Sixteen Rounds of Redesign Against an Enterococcus Lipocalin-like Protein

The target is a lipocalin-like domain-containing protein from Enterococcus. Every structure and outcome here is computed, not measured, so experiments could show different effects on binding.

Target sequence: MDTENHYNLVINDFKNKLYGEWTYTNSLADGMDFYREISGISFKEDGTYSLKMTSNKGDTNGVISESNGSYKISENGVKQTLEGLTHYVDNYDDFAKQDTGFRANYIQVRFTSSDKEATTGIYIYPNGHLTFENPGLLFNENVTGLSQFEKF
Starting binder sequence: LSREEVIRLFIKDLEKLIKEIEKFLKKAKEEYENKKLDIEKAKMVIEVLIEQFEQILKDYEYHL

Structure prediction before any mutation:
């Protein structure tokens, strides 16, 4: 199986896990008040995404951030994914003997909206949770590289 | 994420939580002195602070 075929299998597997809606909920305190921030992002098979953050702080109970546009695996993300597979396999003979269901647990994704472009790595862990390498490019400071998004 | 980056983010999250706790204590003291302290509301904020700490631990544990 050539490198292009293995790439397509790995990337398709990652995309199948990525499709859908992902949510991270923060319960936050502010002095004697408390509120929730909900961060959501959806990835569609047509290459579009929707991102929304909502908050009920100060009786706002509304959208504090929203972004819609397209996403695609960045050119550098493709190379890094293939290099990660190579790192796990010493040679092509060993690679052919292993379970070809190697799952990319990390890939770089470029997000493009009407007014900006952002690229960040995305991890999807064995427990099914998702994290962003640089979430500040998409969300606010209450979403960090450790924040685990859950799939609906 | 590298181990060093995970540790750095964990510490940053803890520092932020500490600042939130300090703000709660200052405000709760002020309301107590003014005879305005709502004890049930204060309890709910304490529960939120505990929830934040538990979330930080959960997120950190998975990265180790």
């Amino acid at each position: 199986m050539d490198t292009e075929n293995h790439y397509n299998l790995v990337i398709n597997d990652f995309k199948n896990k990525l499709y859908g809606e992902w949510t991270y909920t923060n319960s936050l305190a502010d002095g004697m008040d408390f509120y929730r921030e909900i961060s959501g992002i959806s990835f569609k098979e047509d290459g579009t995404y929707s991102l929304k953050m909502t908050s009920n702080k100060g009786d706002t109970n509304g959208v504090i951030s929203e972004s819609n546009g397209s996403y695609k695996i960045s050119e550098n993300g493709v190379k890094q994914t293939l290099e990660g597979l190579t790192h796990y396999v010493d040679n092509y003979d060993d690679f052919a003997k292993q379970d070809t269901g190697f799952r990319a647990n990390y890939i770089q994704v470029r997000f493009t909206s009407s007014d900006k472009e952002a690229t960040t790595g995305i991890y999807i862990y064995p427990n099914g949770h998702l994290t962003f390498e640089n979430p500040g490019l998409l969300f606010n400071e209450n979403v960090t590289g450790l924040s685990q998004f859950e799939k609906f | 994420l590298s181990r060093e980056e995970v540790i750095r983010l964990f510490i940053k999250d803890l520092e932020k939580l500490i600042k939130e706790i300090e703000k709660f204590l200052k405000k709760a003291k002020e309301e107590y002195e003014n005879k305005k302290l709502d004890i049930e509301k204060a309890k709910m904020v304490i529960e939120v602070l505990i929830e934040q700490f538990e979330q930080i631990l959960k997120d950190y544990e998975y990265h180790l």

1. Does a larger, aromatic side chain help in the middle of the binder's helix 2? The candidate carries V48F, which swaps valine for phenylalanine. Result: the modelled interaction gets much stronger, and V48F joins the running best. Val48 packs against the target's Ser27, Leu28, Ala29 and Phe34. Phe48 keeps Ser27 and Phe34, gives up Leu28 and Ala29, and reaches Tyr35 and Arg36. Binder Val45 also gains contact with Phe34. A likely reason is that the bigger aromatic ring covers more of this partly aromatic surface.

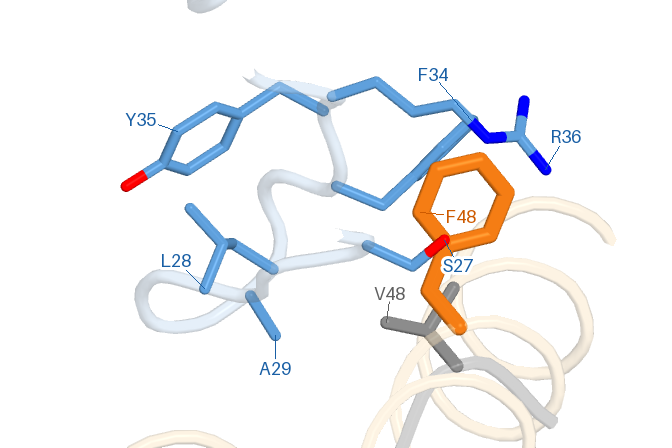
Close-up of V48F, with the old side chain in gray, the new one in orange and the target's Ser27, Leu28, Ala29, Phe34, Tyr35 and Arg36 in blue. Each close-up shows one of several predicted models, with close polar atoms joined by dashes; the description keeps to bonds found in a majority of the models.

2. What if a charge is reversed on helix 1 while a histidine near the end of helix 2 becomes a flexible, nonpolar residue? The replacements are E20R/H63M. Result: this candidate is predicted to bind better and becomes the running best. Glu20 hydrogen-bonds to the backbone of the target's Ala29; Arg20 keeps that bond and adds one to Asn142. His63 packs on Leu146, while Met63 touches both Tyr125 and Leu146, as might be expected of a nonpolar side chain beside nonpolar surface. Elsewhere, binder Asp13 gains a hydrogen bond to Thr144, and Lys16 loses its bond to Asn142. The two replacements arrive together, so neither can be credited alone.

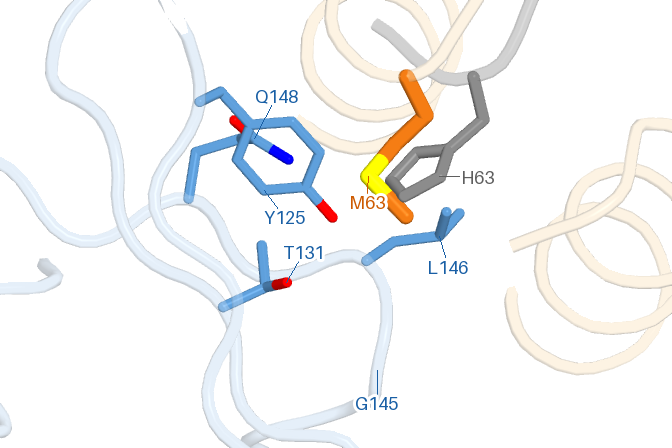
Close-up of H63M beside the target's Tyr125, Thr131, Gly145, Leu146 and Gln148.

3. How much does the methionine early in helix 2 matter? M44G removes its side chain entirely. Result: the candidate comes out behind in the prediction, and the running best stands. Met44 packs on the target's Phe34, and Gly44 leaves only a trace of that contact. The probable cost is lost nonpolar contact with an aromatic residue.

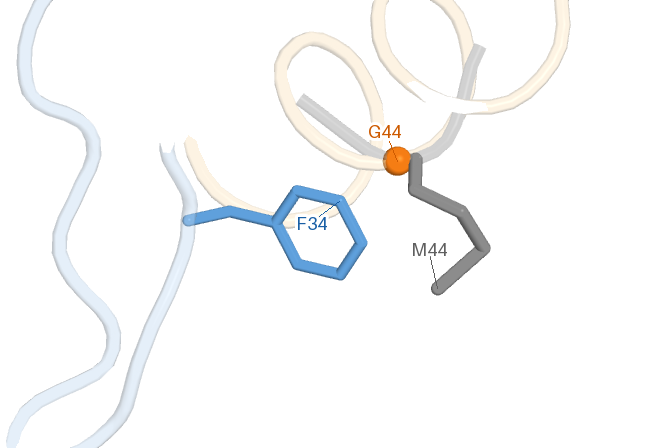
Close-up of M44G next to the target's Phe34.

4. Can two positions facing the same part of the target both change character? F10H puts a histidine in place of a phenylalanine on helix 1, and D59N turns an aspartate on helix 2 into its uncharged relative. Result: the pair is predicted to be damaging, and neither replacement is kept. Phe10 packs on the target's Leu146, whereas His10 hardly meets it. Asp59 hydrogen-bonds to Tyr24 and packs on Leu146 and Gln148; Asn59 keeps the packing but bonds to the backbone of Leu146 instead of to Tyr24. Exchanging a nonpolar ring for a more polar one beside a leucine may be part of the cost, though this candidate alone cannot separate the two changes.

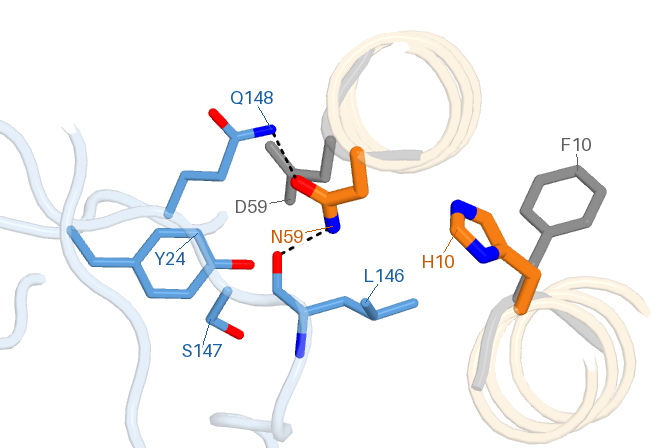
Close-up of F10H/D59N around the target's Tyr24, Leu146, Ser147 and Gln148.

5. What does the helix 2 change do by itself? This candidate has D59N only. Result: it is predicted to be tolerated, with no real difference from the running best, which stays as it was. Asn59 keeps everything Asp59 has: the hydrogen bond to the target's Tyr24 and the packing on Leu146 and Gln148. The negative charge seems to matter little here, which suggests that F10H accounts for most of the previous candidate's loss.

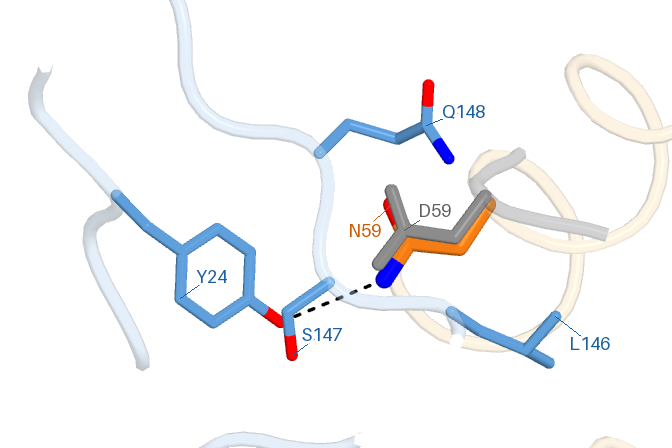
Close-up of D59N with the target's Tyr24, Leu146, Ser147 and Gln148.

6. Can an acidic residue on helix 1 be lengthened while helix 2 loses a methionine? The replacements are D13E/M44G. Result: the modelled interaction gets weaker, and the running best is unchanged. Asp13 hydrogen-bonds to the target's Thr144 and packs on Thr144 and Leu146; Glu13 keeps only the packing on Thr144. Gly44 again leaves Phe34 almost untouched, and binder Phe10 loses its contact with Leu146. M44G is already unfavorable alone in the prediction, so the separate effect of D13E stays open.

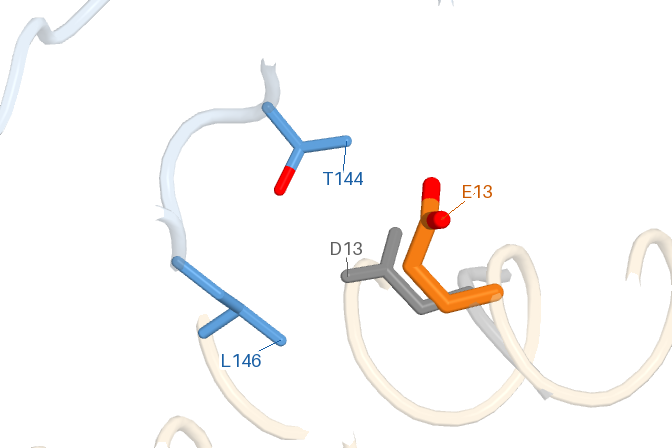
Close-up of D13E near the target's Thr144 and Leu146.

7. Could a third change alter the verdict on F10H and D59N? This candidate combines F10H/Q52E/D59N, where Q52E places a negative charge on helix 2. Result: the trio is predicted to be advantageous and becomes the running best. His10 still makes little of the target's Leu146, while Asn59 keeps its hydrogen bond to Tyr24 and its packing on Leu146 and Gln148. Position 52 is only lightly in contact before and after, near Ser27 and Leu28, and Arg20 loses its bond to the backbone of Ala29. Since F10H/D59N without Q52E is predicted to be worse, Q52E makes the difference in this setting, but the contacts do not show why.

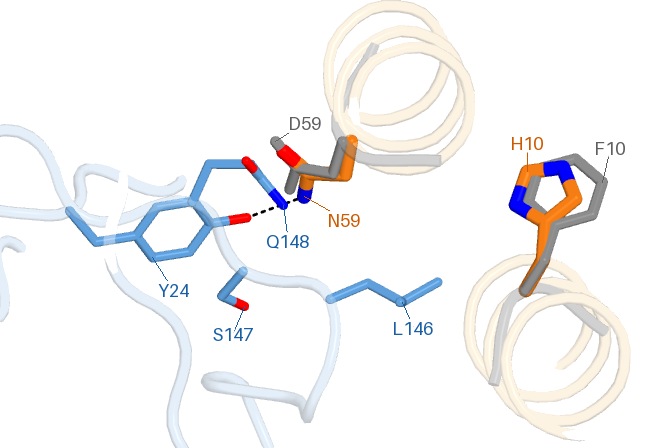
Close-up of F10H and D59N, with the target's Tyr24, Leu146, Ser147 and Gln148.

8. Do tyrosines suit three separate positions? The candidate carries D13Y/K23Y on helix 1 and M63Y near the end of helix 2. Result: it falls far behind in the prediction, and the running best holds. Tyr13 gains packing on the target's Leu146 but loses the hydrogen bond to Thr144. Tyr23 touches Asp30 and Gly31 without the salt bridge that Lys23 makes to Asp30. Tyr63 hydrogen-bonds to Tyr125 but no longer packs on Leu146. Losing a positive charge opposite Asp30 is a plausible contributor, although the three effects cannot be separated.

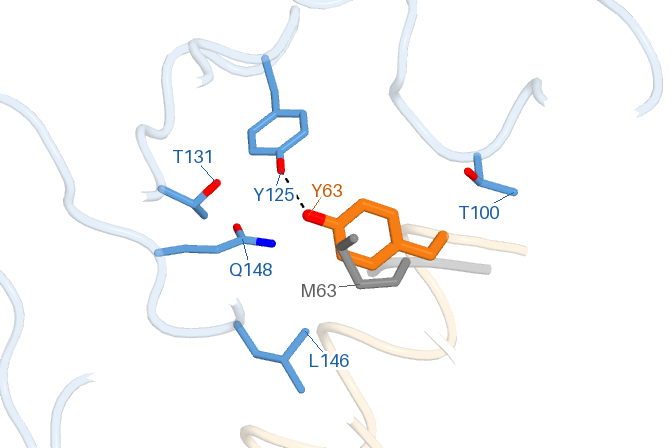
Close-up of M63Y with the target's Thr100, Tyr125, Thr131, Leu146 and Gln148.

9. Will helix 2 accept two conservative swaps, L49M and Y62F? One trades a nonpolar side chain for another, and the other removes a hydroxyl group. Result: the candidate is predicted to bind worse, and both replacements are dropped. Met49 packs on the target's Ala29 just as Leu49 does. Tyr62 packs on His129 and Gln148, while Phe62 shifts to Tyr125, Asn127 and Gln148. Binder Asp13 loses its contacts with Thr144, and Asn59 no longer packs on Gln148. Phe62 is less polar in a partly polar setting, which may hurt, but the pair leaves the cause unsettled.

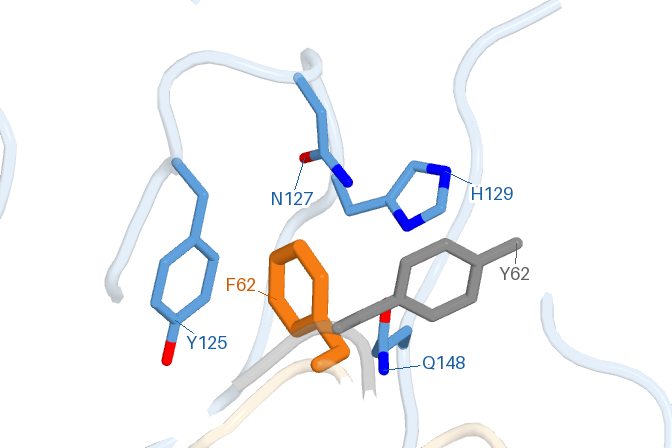
Close-up of Y62F by the target's Tyr125, Asn127, His129 and Gln148.

10. Is one positive charge as good as another at position 20 on helix 1? R20K tests lysine in place of arginine. Result: the modelled interaction gets much weaker, and arginine stays. The local contacts are slight in both cases: Arg20 lies near the target's Leu28, Ala29 and Asn142, and Lys20 near only the first two. Further away, binder Asp13 loses its hydrogen bond to Thr144 and Leu9 its packing on Gly145. The charge is the same, so charge alone cannot explain the drop, and these contacts do not fully account for its size.

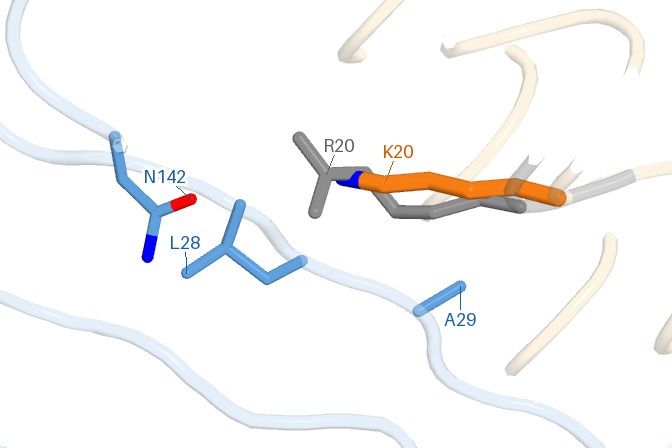
Close-up of R20K near the target's Leu28, Ala29 and Asn142.

11. Can the loop between the helices and the start of helix 2 become more polar? The replacements are L37K in the loop and K41Q/A42S in the helix. Result: the candidate is predicted to be strongly damaging, and the running best remains. In that design, Leu37 packs on the target's Met32, Lys41 packs on Met32 and forms a salt bridge with Asp33, and Ala42 lies close to Met32. For the new candidate, the model finds no dependable placement on the target, so its contacts cannot be compared. Replacing a charged lysine with neutral glutamine removes a partner for Asp33, one possible factor among three changes.

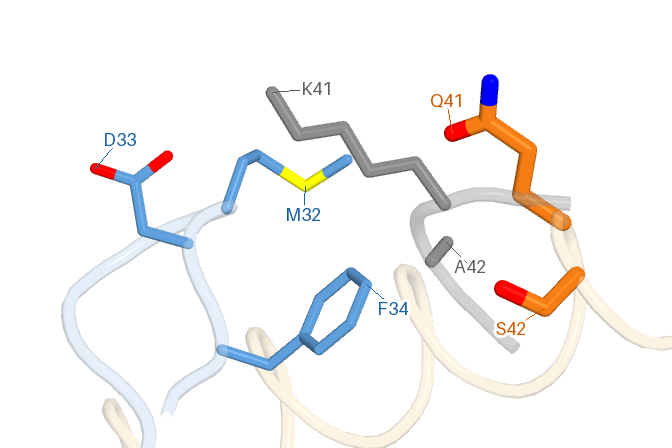
Close-up of K41Q/A42S laid onto the earlier design's pose, with the target's Met32, Asp33 and Phe34.

12. What follows from reversing a charge, adding a ring and shortening an acid? The candidate has K16D/A28F on helix 1 and E52D on helix 2. Result: it comes out far behind in the prediction, and nothing is carried forward. Lys16 hydrogen-bonds to the backbone of the target's Glu141; Asp16 holds no lasting contact. Phe28, despite its size, touches Met32 as faintly as Ala28 does, and Asp52 keeps only a faint touch on Ser27. Binder Asp13 also loses Thr144. Placing a negative charge near Glu141 could be unfavorable, but the replacements were not tested singly.

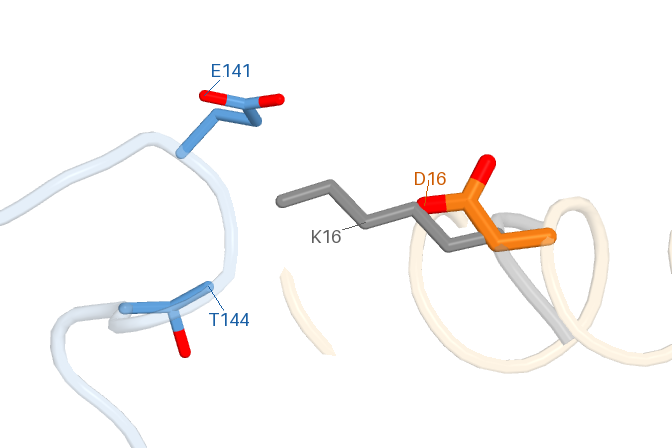
Close-up of K16D beside the target's Glu141 and Thr144.

13. Can methionine stand in for the phenylalanine at position 48? F48M comes with E31Y on helix 1 and E52N on helix 2. Result: the group is predicted to bind far worse, so Phe48 stays. Met48 packs on the target's Ser27, Leu28, Ala29 and Phe34 but loses Tyr35 and Arg36, the two residues first reached through V48F. Tyr31 gains packing on Met32, and Asn52 gains a hydrogen bond to the backbone of Ser27, yet these additions do not rescue the candidate. Losing the aromatic ring at position 48 may matter, though the blame is shared among three replacements.

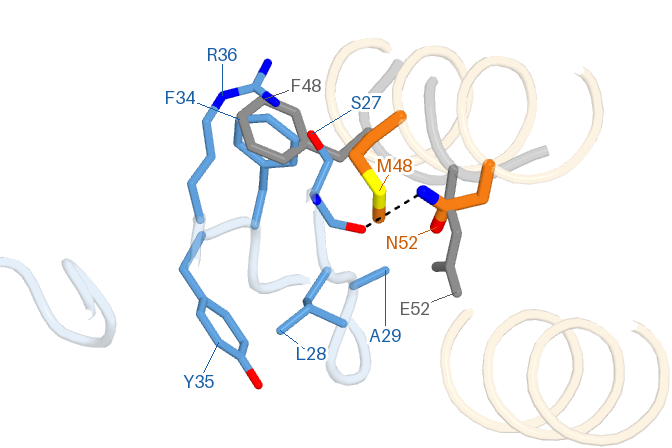
Close-up of F48M/E52N with the target's Ser27, Leu28, Ala29, Phe34, Tyr35 and Arg36.

14. Could an aromatic ring replace the lysine at position 41, near the start of helix 2? K41F is the only change. Result: it is predicted to be severely damaging, and Lys41 is retained. Lys41 packs on the target's Met32 and pairs its charge with Asp33. With Phe41, the predicted complex is too uncertain to read contacts from. Phenylalanine can offer nonpolar contact but cannot form a salt bridge with Asp33, the likeliest reason for the loss.

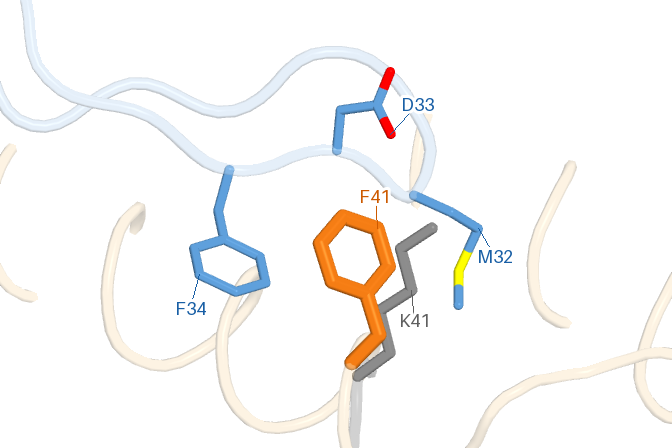
Close-up of K41F laid onto the earlier design's pose, near the target's Met32, Asp33 and Phe34.

15. How do changes at the binder's first residue and along helix 1 fare together? The replacements are L1N/D13T/F24W. Result: the prediction drops sharply, and the running best keeps its place. There, Leu1 packs on the target's Tyr123, Asp13 bonds to and packs on Thr144, and Phe24 packs on Gly31 and Met32. The new candidate has no reliably modelled position on the target. Polar asparagine is a poorer match than leucine for packing on a tyrosine, but nothing here isolates that effect.

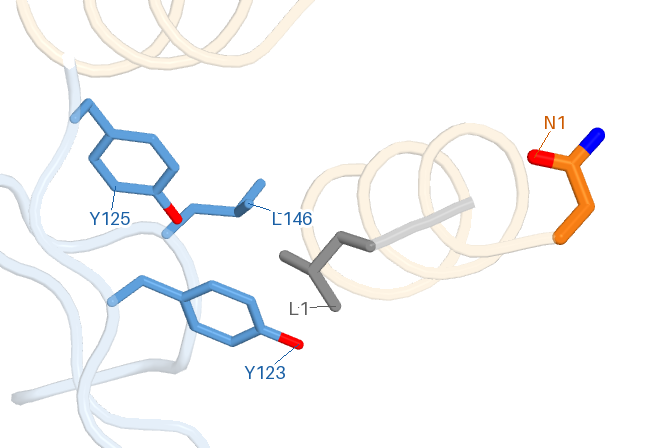
Close-up of L1N laid onto the earlier design's pose, with the target's Tyr123, Tyr125 and Leu146.

16. What if the first residue shrinks but stays nonpolar, while two other positions change? The candidate carries L1A, E31Q on helix 1 and A42L on helix 2. Result: it is predicted to bind far worse, and the running best is not displaced. Leu1 packs on the target's Tyr123, while Glu31 and Ala42 only graze Met32. The model again gives no trustworthy arrangement for the complex. Alanine offers less surface than leucine for Tyr123, a possible but unisolated cause.

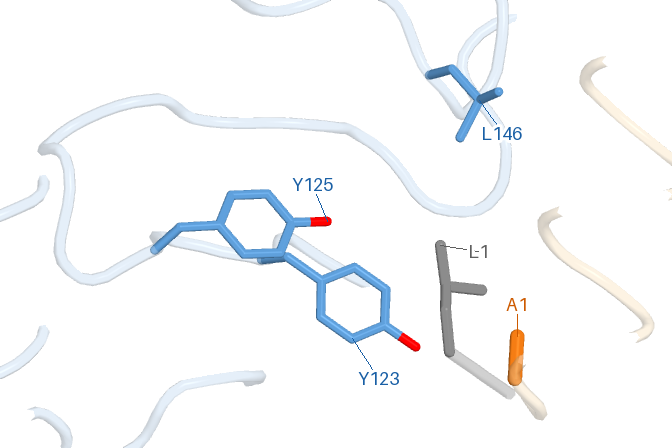
Close-up of L1A laid onto the earlier design's pose, by the target's Tyr123, Tyr125 and Leu146.

The best design overall is the candidate from trial 7. It carries E20R/V48F/H63M together with F10H/Q52E/D59N, and it is predicted to bind far better than the starting design.

Final binder sequence: LSREEVIRLHIKDLEKLIKRIEKFLKKAKEEYENKKLDIEKAKMVIEFLIEEFEQILKNYEYML

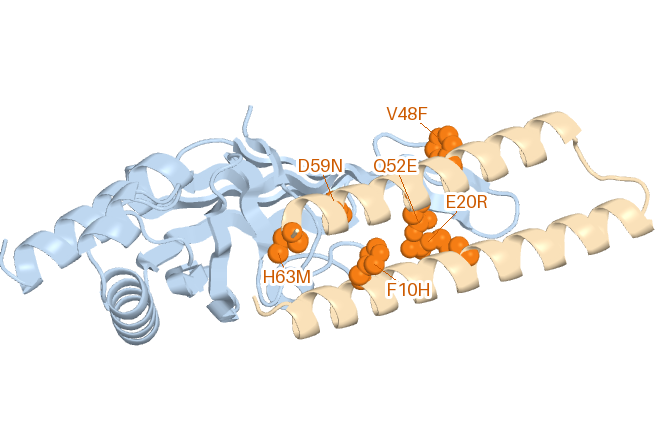
The whole final complex, with the target in pale blue, the binder in pale orange and the side chains that differ from the start as orange spheres.

What does this target want from a binder? The predictions favor a nonpolar core on helix 2. Position 48 suits a large aromatic side chain: phenylalanine clearly beats valine beside the target's Phe34, Tyr35 and Arg36, and methionine does poorly, though only in a group. Position 44 should keep a nonpolar side chain against Phe34, since glycine is unfavorable even alone. Met63 fits beside Tyr125 and Leu146, but its benefit was never separated from that of E20R.

Around that core, charge needs care. Lys41 faces Asp33, and replacing it with phenylalanine alone is very costly in the prediction. Lys23 pairs with Asp30 in a similar way, although its loss was tested only alongside other changes. Arginine is strongly preferred to lysine at position 20, for reasons the contacts leave unclear. Lys16 and Asp13 also look worth keeping for their hydrogen bonds to the backbone of Glu141 and to Thr144, with the same caution about grouped changes.

Some positions depend on their setting. Position 59 accepts aspartate or asparagine, both able to hydrogen-bond to Tyr24. Glutamate at position 52 helps when His10 and Asn59 are present, while aspartate and asparagine there appear only in failing groups. Histidine at position 10 is part of the best design, but it looks unfavorable without Glu52, so it is no general recommendation.

The predictions advise against stripping nonpolar side chains from the helix 2 core, removing the positive charge opposite Asp33, or assuming that a new contact pays for a lost one. They also give reason for caution at Leu1, Leu37 and Phe24, which pack on Tyr123, Met32, and Gly31 with Met32: every group that altered one of them fared far worse, though no single change there was tested alone.